# Mutating a minibinder against a Rhodococcus phosphopantetheine-binding protein

The target is a phosphopantetheine-binding protein from Rhodococcus sp. BP22.

Target sequence: PELGRKSEFRSPETVQQQKIADVFTELLDGRRIGIDESFFDLGGNSLVATRLVARVNAELGTGLRVLDLFEAPTIEELALRAESSEARGVRPVLGVVERPSVIPLS

Starting binder sequence: DEWLEEFADAAKELAEAFAEKNGEDDEDFKRAHNRFMNAIEDWEEDGEVEELLEAVQRIIDEMERNGGERARLYARFFDDFKDLLRAQ

In silico complex, binder last:
């Protein structure tokens, strides 16, 4: 019966989770943080929350808000919100990037 | 500094989110929220901080009356915002 027991440490599993975990570690205490641990249980306060969101946005190029941290306070949850807040996938559309480097005849 | 502007923006977003979750029947919070939005706009225009401090306290009182763990976390943010405003 594993239901309801959460004694195991969970490490980051994606690049985004790892980057967010690094920010948590830098701002909260430097100790190892499981991706299912709540920011507020780790001792986060309002000033740290504001700094954390700004840092994550800078590191990931996202548009998270402090509200997002209040509603998704674990690394795992916040990473999911970061993906949604990015909205514009990093994938270019079909490689239409090949603009004419050839000058059109005018 | 820039902390204050970022705190103010976050406070607006948190109040709006709280109103959405509790706003169906919470007329007292709706009034507090409207007062807060007016006070923060006035503060942004001319620095009128006394009305903003009162409006923020009203938000805190209403969140604490709603109870629950989320309401307490939100109220704590606004309490920190009050401290920041007073340090001006």
């Amino acid at each position: 019966p594993e239901l309801g027991r959460k004694s195991e440490f969970r490490s980051p599993e994606t690049v985004q989770q790892q980057k967010i975990a690094d920010v948590f570690t830098e701002l909260l205490d430097g100790r190892r943080i499981g991706i299912d641990e709540s920011f507020f249980d780790l001792g986060g306060n309002s000033l740290v929350a504001t700094r954390l969101v700004a840092r994550v946005n800078a590191e990931l190029g996202t548009g998270l808000r402090v509200l997002d941290l209040f509603e998704a306070p674990t690394i795992e949850e916040l990473a999911l919100r970061a993906e949604s807040s990015e909205a514009r996938g990093v994938r270019p559309v079909l490689g239409v990037v090949e603009r004419p480097s050839v000058i059109p005849l005018s | 500094d820039e902390w204050l502007e970022e705190f103010a923006d976050a406070a607006k977003e948190l109040a709006e989110a709280f109103a959405e979750k509790n706003g169906e029947d919470d007329e007292d919070f709706k009034r507090a929220h409207n007062r807060f939005m007016n006070a923060i706009e006035d503060w942004e225009e001319d620095g009128e901080v006394e009305e903003l401090l009162e409006a923020v306290q009203r938000i805190i009182d209403e969140m604490e009356r709603n109870g629950g763990e989320r309401a307490r976390l939100y109220a704590r943010f606004f309490d920190d915002f009050k401290d920041l405003l007073r340090a001006q």

All structures and binding outcomes here are computational predictions, and none comes from an assay.

## F7M and L73R

What happens when the binder takes F7M in helix 1 and L73R in helix 4?

The pair is predicted to improve binding. Met7 keeps the phenylalanine's contacts with target Ser46 and Leu47 and adds Thr50, while binder Trp3 gains target Leu47. Arg73 lies against target Phe40 and Phe70, as leucine did. The flexible methionine may fit better, though either mutation could be responsible. This mutant becomes the baseline, the design on which further mutations are made and judged.

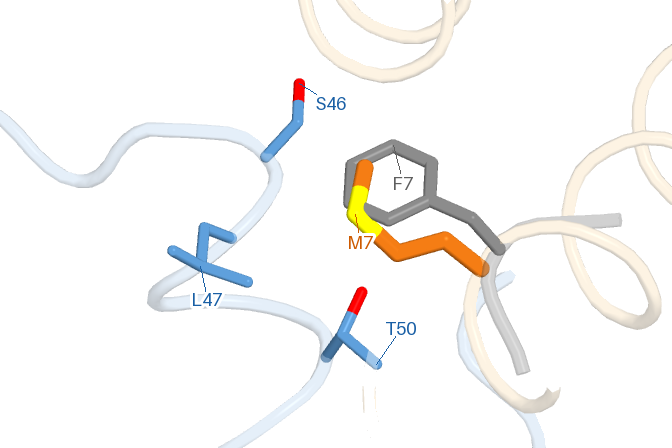
F7M beside target Ser46, Leu47 and Thr50, with the old side chain in gray, the new one in orange and target residues in blue. Only one of the repeated predictions is pictured each time, with dashes for its possible hydrogen bonds; some don't hold up in repeat predictions, and the text doesn't count them.

## L14Y, A17G and R76Q

How does the binder fare with L14Y and A17G in helix 1 and R76Q in helix 4?

It scores far below the baseline, which stays in place. Tyr14 still meets target Leu67 and Phe70, but Gly17 loses alanine's contact with target Leu67, and Gln76 gives up a faint touch on target Ser46. The binder shifts, separating its Met7 from target Thr50 and its Arg73 from target Phe40. A larger ring next to a missing methyl group may disturb the seating of helix 1.

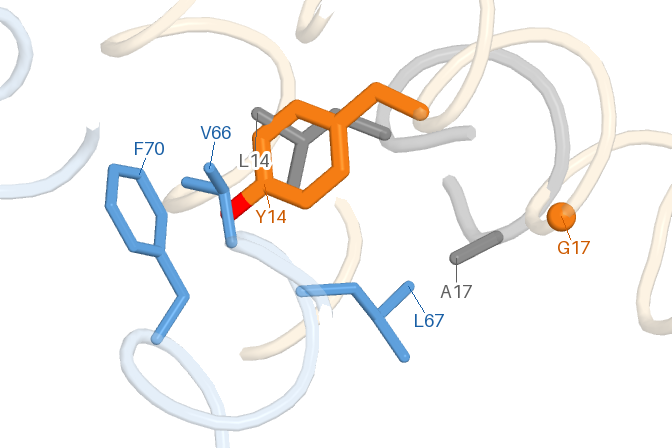
L14Y and A17G with target Val66, Leu67 and Phe70.

## M7A and E13R

What do M7A and E13R, both in helix 1, do to the interface?

They bring a predicted loss and are dropped. Ala7 only grazes target Leu47 and Thr50, where methionine rested against both and against Ser46. Arg13 replaces a glutamate lying along target Arg65, putting two positive charges close together. Binder Leu14 and Phe77 gain contacts while Trp3 and Asp80 lose some. Reduced packing and charge repulsion are both plausible causes.

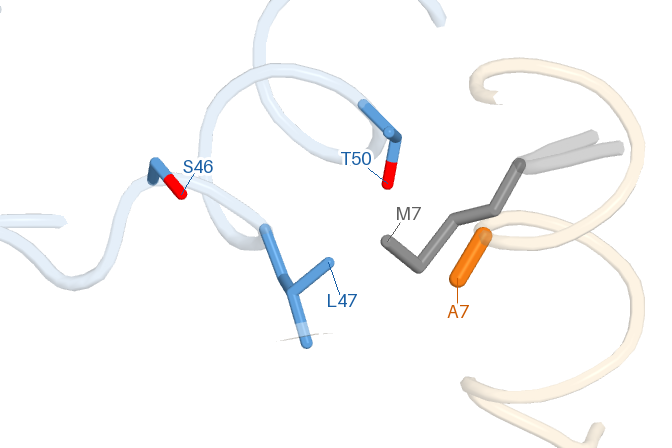
M7A with target Ser46, Leu47 and Thr50.

## E6P and A10G

What follows from putting proline and glycine into helix 1 through E6P and A10G?

The modelled interface improves, and both mutations join the baseline. Pro6 only brushes target Thr50, as glutamate did, and Gly10 has less contact with target Val66 than alanine had. These contacts do not explain the gain, which comes despite the usual tendency of both new residues to destabilize helices.

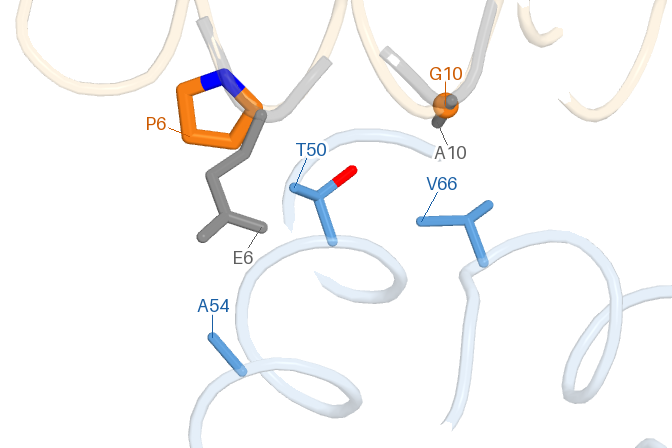
A10G and E6P with target Thr50, Ala54 and Val66.

## K21R and D80H

How do K21R in helix 1 and D80H in helix 4 compare with the baseline?

The result is a large predicted loss, so neither is kept. Arg21, like the baseline's lysine, makes no lasting contact with the target. His80 retains aspartate's packing and hydrogen bond with target Ser46 and also reaches Asn45, so the contacts show no obvious defect. A small, negatively charged side chain may simply suit the surroundings of this serine better.

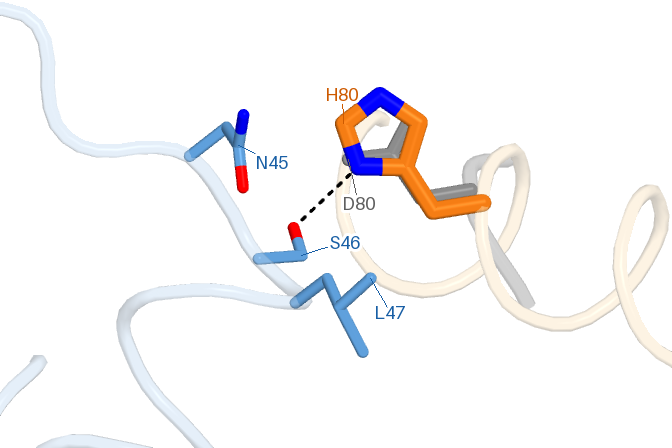
D80H with target Asn45, Ser46 and Leu47.

## W3Y and E13W

What is the effect of the aromatic mutations W3Y and E13W in helix 1?

Together they are predicted to impair binding, and the baseline stands. Tyr3 holds on to target Leu47 and Arg51 but misses Thr50, which the broader tryptophan ring covered, although binder Pro6 now rests there. Trp13 stays against target Arg65 but lacks glutamate's hydrogen bond to the backbone of target Val66. Either missing interaction could account for the decline.

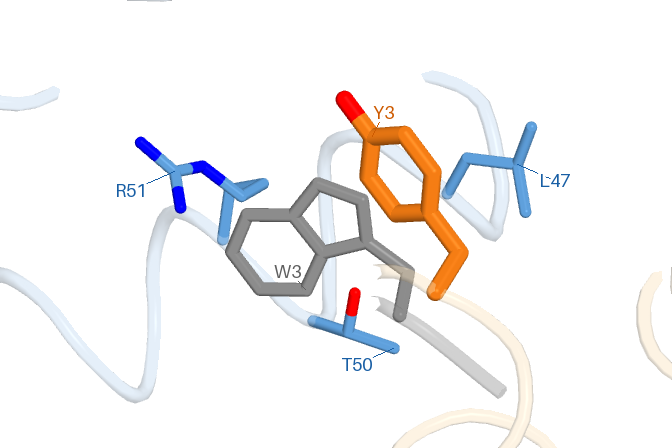
W3Y with target Leu47, Thr50 and Arg51.

## A17F and R70N

Where does a mutant with A17F in helix 1 and R70N in helix 4 land?

It scores far below the baseline and is set aside. Phe17 keeps alanine's contact with target Leu67 and extends to Glu71. Binder Asn70 loses the arginine's light touch on that same glutamate. A bulky nonpolar ring beside a carboxylate, together with the removal of a nearby positive charge, may be a poor match for this acidic spot.

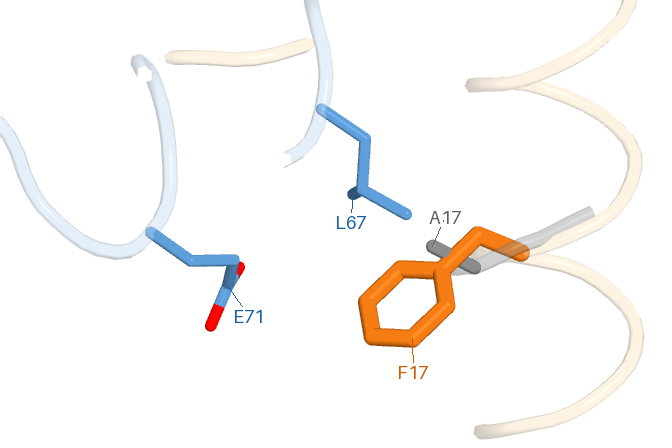
A17F with target Leu67 and Glu71.

## E13T, K21R and F77Y

What comes of combining E13T and K21R in helix 1 with F77Y in helix 4?

The modelled interface deteriorates, and none of them carries forward. Arg21 forms a salt bridge with target Glu71. Tyr77 preserves the ring's contacts with target Ser46, Val66 and Phe70 and adds a hydrogen bond to Thr50. Thr13, however, exchanges target Arg65 and the Val66 backbone hydrogen bond for contact with Leu67. That exchange, or the cost of burying the tyrosine hydroxyl, may outweigh the new polar interactions.

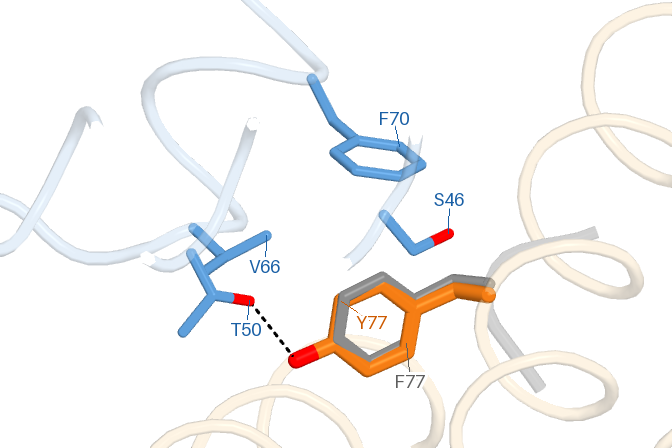
F77Y with target Ser46, Thr50, Val66 and Phe70.

## P6T, M7I and R76H

How does the design respond to P6T and M7I in helix 1, along with R76H in helix 4?

Predicted binding falls sharply, leaving the baseline unchanged. Thr6 sits more firmly against target Thr50 than proline did. Ile7 contacts target Leu47 and Thr50, whereas methionine in this baseline contacts Ser46 and Leu47. His76, like the arginine before it, only skims target Ser46. Branched isoleucine may be unable to follow methionine's path to the serine, though its effect is not isolated.

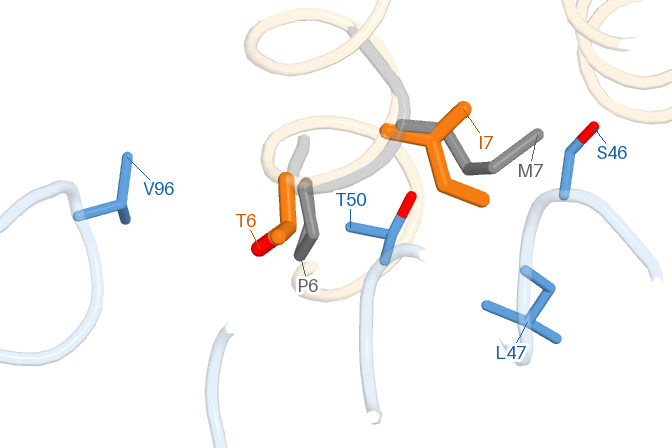
M7I and P6T with target Ser46, Leu47, Thr50 and Val96, the old binder overlaid on the new pose.

## G10A and E13L

What if helix 1 receives G10A and E13L?

A large predicted loss follows, and both are discarded. Ala10 restores the starting design's contact with target Val66. Leu13 still lies along target Arg65, but it can neither complement that charge nor accept a hydrogen bond from the target's Val66 backbone. The result fits a preference for glutamate at binder position 13, although undoing the earlier glycine mutation may also contribute.

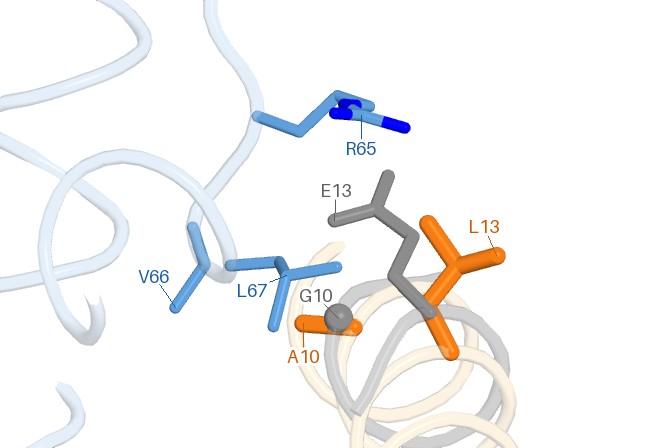
E13L and G10A with target Arg65, Val66 and Leu67.

## L14N and L84K

What happens when two leucines turn polar, through L14N in helix 1 and L84K in helix 4?

The modelled interface deteriorates greatly, so both leucines stay. Leu14 nestles against target Leu67 and Phe70, whereas Asn14 makes only glancing contact with Val66 and Leu67. Neither residue at binder position 84 engages the target steadily. Binder Arg73 gains a hydrogen bond to the target's Phe70 backbone and binder Tyr74 reaches target Leu67, but these apparently cannot replace the lost hydrophobic packing.

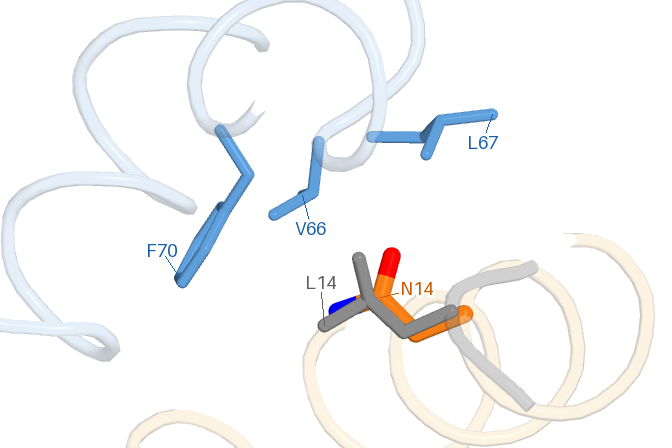
L14N with target Val66, Leu67 and Phe70.

## K21R and R73S

How does K21R in helix 1 perform alongside R73S in helix 4?

This pair is predicted to impair binding severely and is not adopted. Arg21 makes a salt bridge to target Glu71 that the baseline's lysine lacks. The short Ser73, though, loses target Phe40 and scarcely reaches Phe70. Binder position 73 probably needs a side chain long enough to cover both rings, as leucine and arginine do.

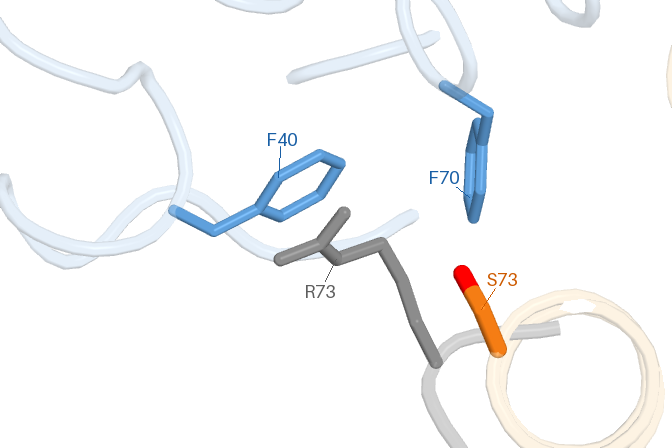
R73S with target Phe40 and Phe70.

## Y74R, F77M and L84M

What do Y74R, F77M and L84M do together in helix 4?

The mutant scores far below the baseline and goes no further. Arg74 keeps tyrosine's contact with target Phe70 and adds a salt bridge to Glu71, while Met84 newly reaches target Leu47. Met77 retains only target Ser46, giving up Val66 and Phe70. Removing the binder's Phe77 ring from this hydrophobic patch is a likely cause, though the loss of its Tyr74 ring may matter too.

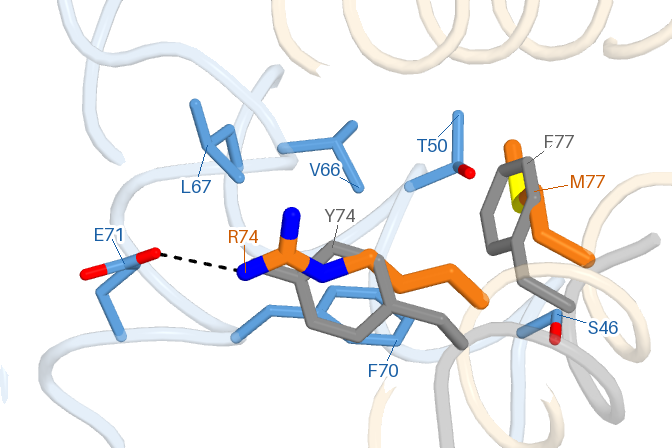
F77M and Y74R with target Ser46, Thr50, Val66, Leu67, Phe70 and Glu71.

## E13Y, R70S and Y74H

What results from E13Y in helix 1 with R70S and Y74H in helix 4?

The predicted loss is large, and the baseline is retained. The mutant cannot be placed reliably on the target, so its contacts are unknown. In the baseline, binder Glu13 engages target Arg65 and the Val66 backbone, binder Arg70 brushes target Glu71, and binder Tyr74 leans on target Phe70. Altering all of these at once may remove too much of what positions the binder.

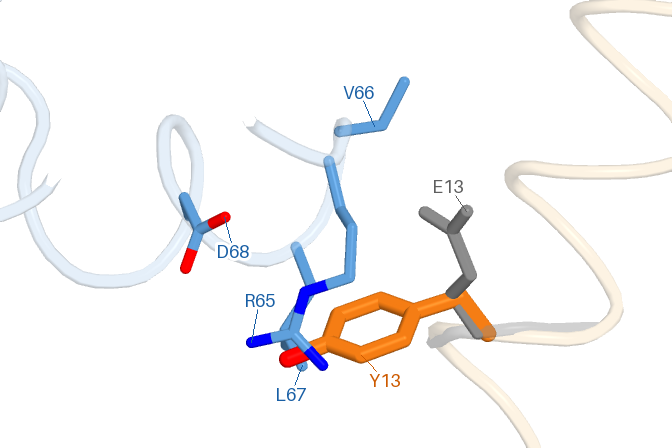
E13Y with target Arg65, Val66, Leu67 and Asp68, the mutant overlaid on the earlier design's pose.

## K21S, R73M and F77Y

How does the binder do with K21S in helix 1 and R73M and F77Y in helix 4?

It scores below the baseline, so these mutations are left behind. Binder position 21 has no steady target contact before or after, and Met73 covers target Phe40 and Phe70 as arginine does. Tyr77 keeps the ring's packing and again hydrogen bonds to target Thr50, while binder Asp80 gains a bond to the target's Ser46 backbone. The contacts leave the loss unexplained, although both mutants carrying F77Y fall short, hinting that the hydroxyl has a cost.

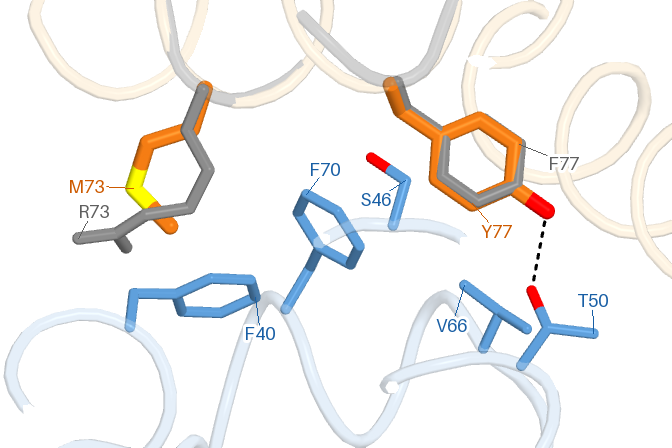
F77Y and R73M with target Phe40, Ser46, Thr50, Val66 and Phe70.

## V49S, F78L and L84R

What is the effect of V49S in helix 3 with F78L and L84R in helix 4?

They give a predicted gain and enter the baseline. Arg84 reaches target Leu47, where leucine made no lasting contact, and binder Glu13 adds a hydrogen bond to the backbone of target Leu67. Binder positions 49 and 78 have no steady target contact before or after, but might adjust how the helices sit. Arginine's long side chain may help, yet Met84 also reached target Leu47 in a losing mutant, so the credit belongs to the set.

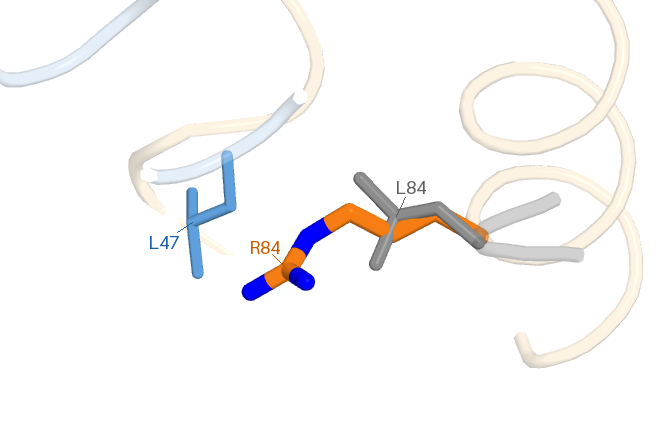
L84R with target Leu47.

## The resulting design

The best design overall carries F7M, L73R, E6P, A10G, V49S, F78L and L84R. Its predicted binding is far better than that of the starting binder, and its interface is modelled with confidence.

Final binder sequence: DEWLEPMADGAKELAEAFAEKNGEDDEDFKRAHNRFMNAIEDWEEDGESEELLEAVQRIIDEMERNGGERARRYARFLDDFKDRLRAQ

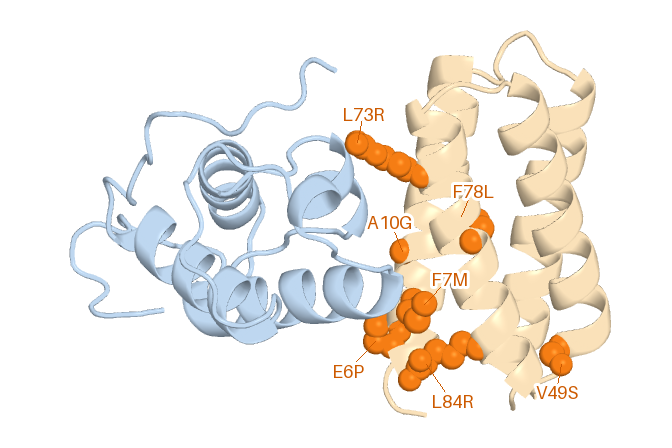
The whole final complex, with the target in pale blue, the binder in pale orange and side chains that differ from the start as orange spheres.

## What does this target want from a binder?

The predictions favor hydrophobic cover for target Phe40, Val66, Leu67 and Phe70, supplied by helices 1 and 4. On the binder, that means an aliphatic Leu14, a small Ala17, aromatic rings at Tyr74 and Phe77, and a long side chain such as arginine at position 73. Along the target helix bearing Ser46, Leu47, Thr50 and Arg51, they favor the binder's broad Trp3 and flexible Met7, possibly helped by Arg84.

Two acidic binder residues supply the favored hydrogen bonds. Glu13 lies along target Arg65 and bonds to the backbone of Val66 and Leu67, while Asp80 bonds to target Ser46. Every mutant that replaces either one scores below its baseline.

The predictions argue against shortening binder positions 7 or 73, placing positive charge at 13, making 14 polar, adding bulk at 17, or replacing Phe77. They also give no reason to trade existing contacts for a salt bridge to target Glu71 or a hydrogen bond to target Thr50. Because every mutant changes several residues, these preferences for individual positions remain inferences.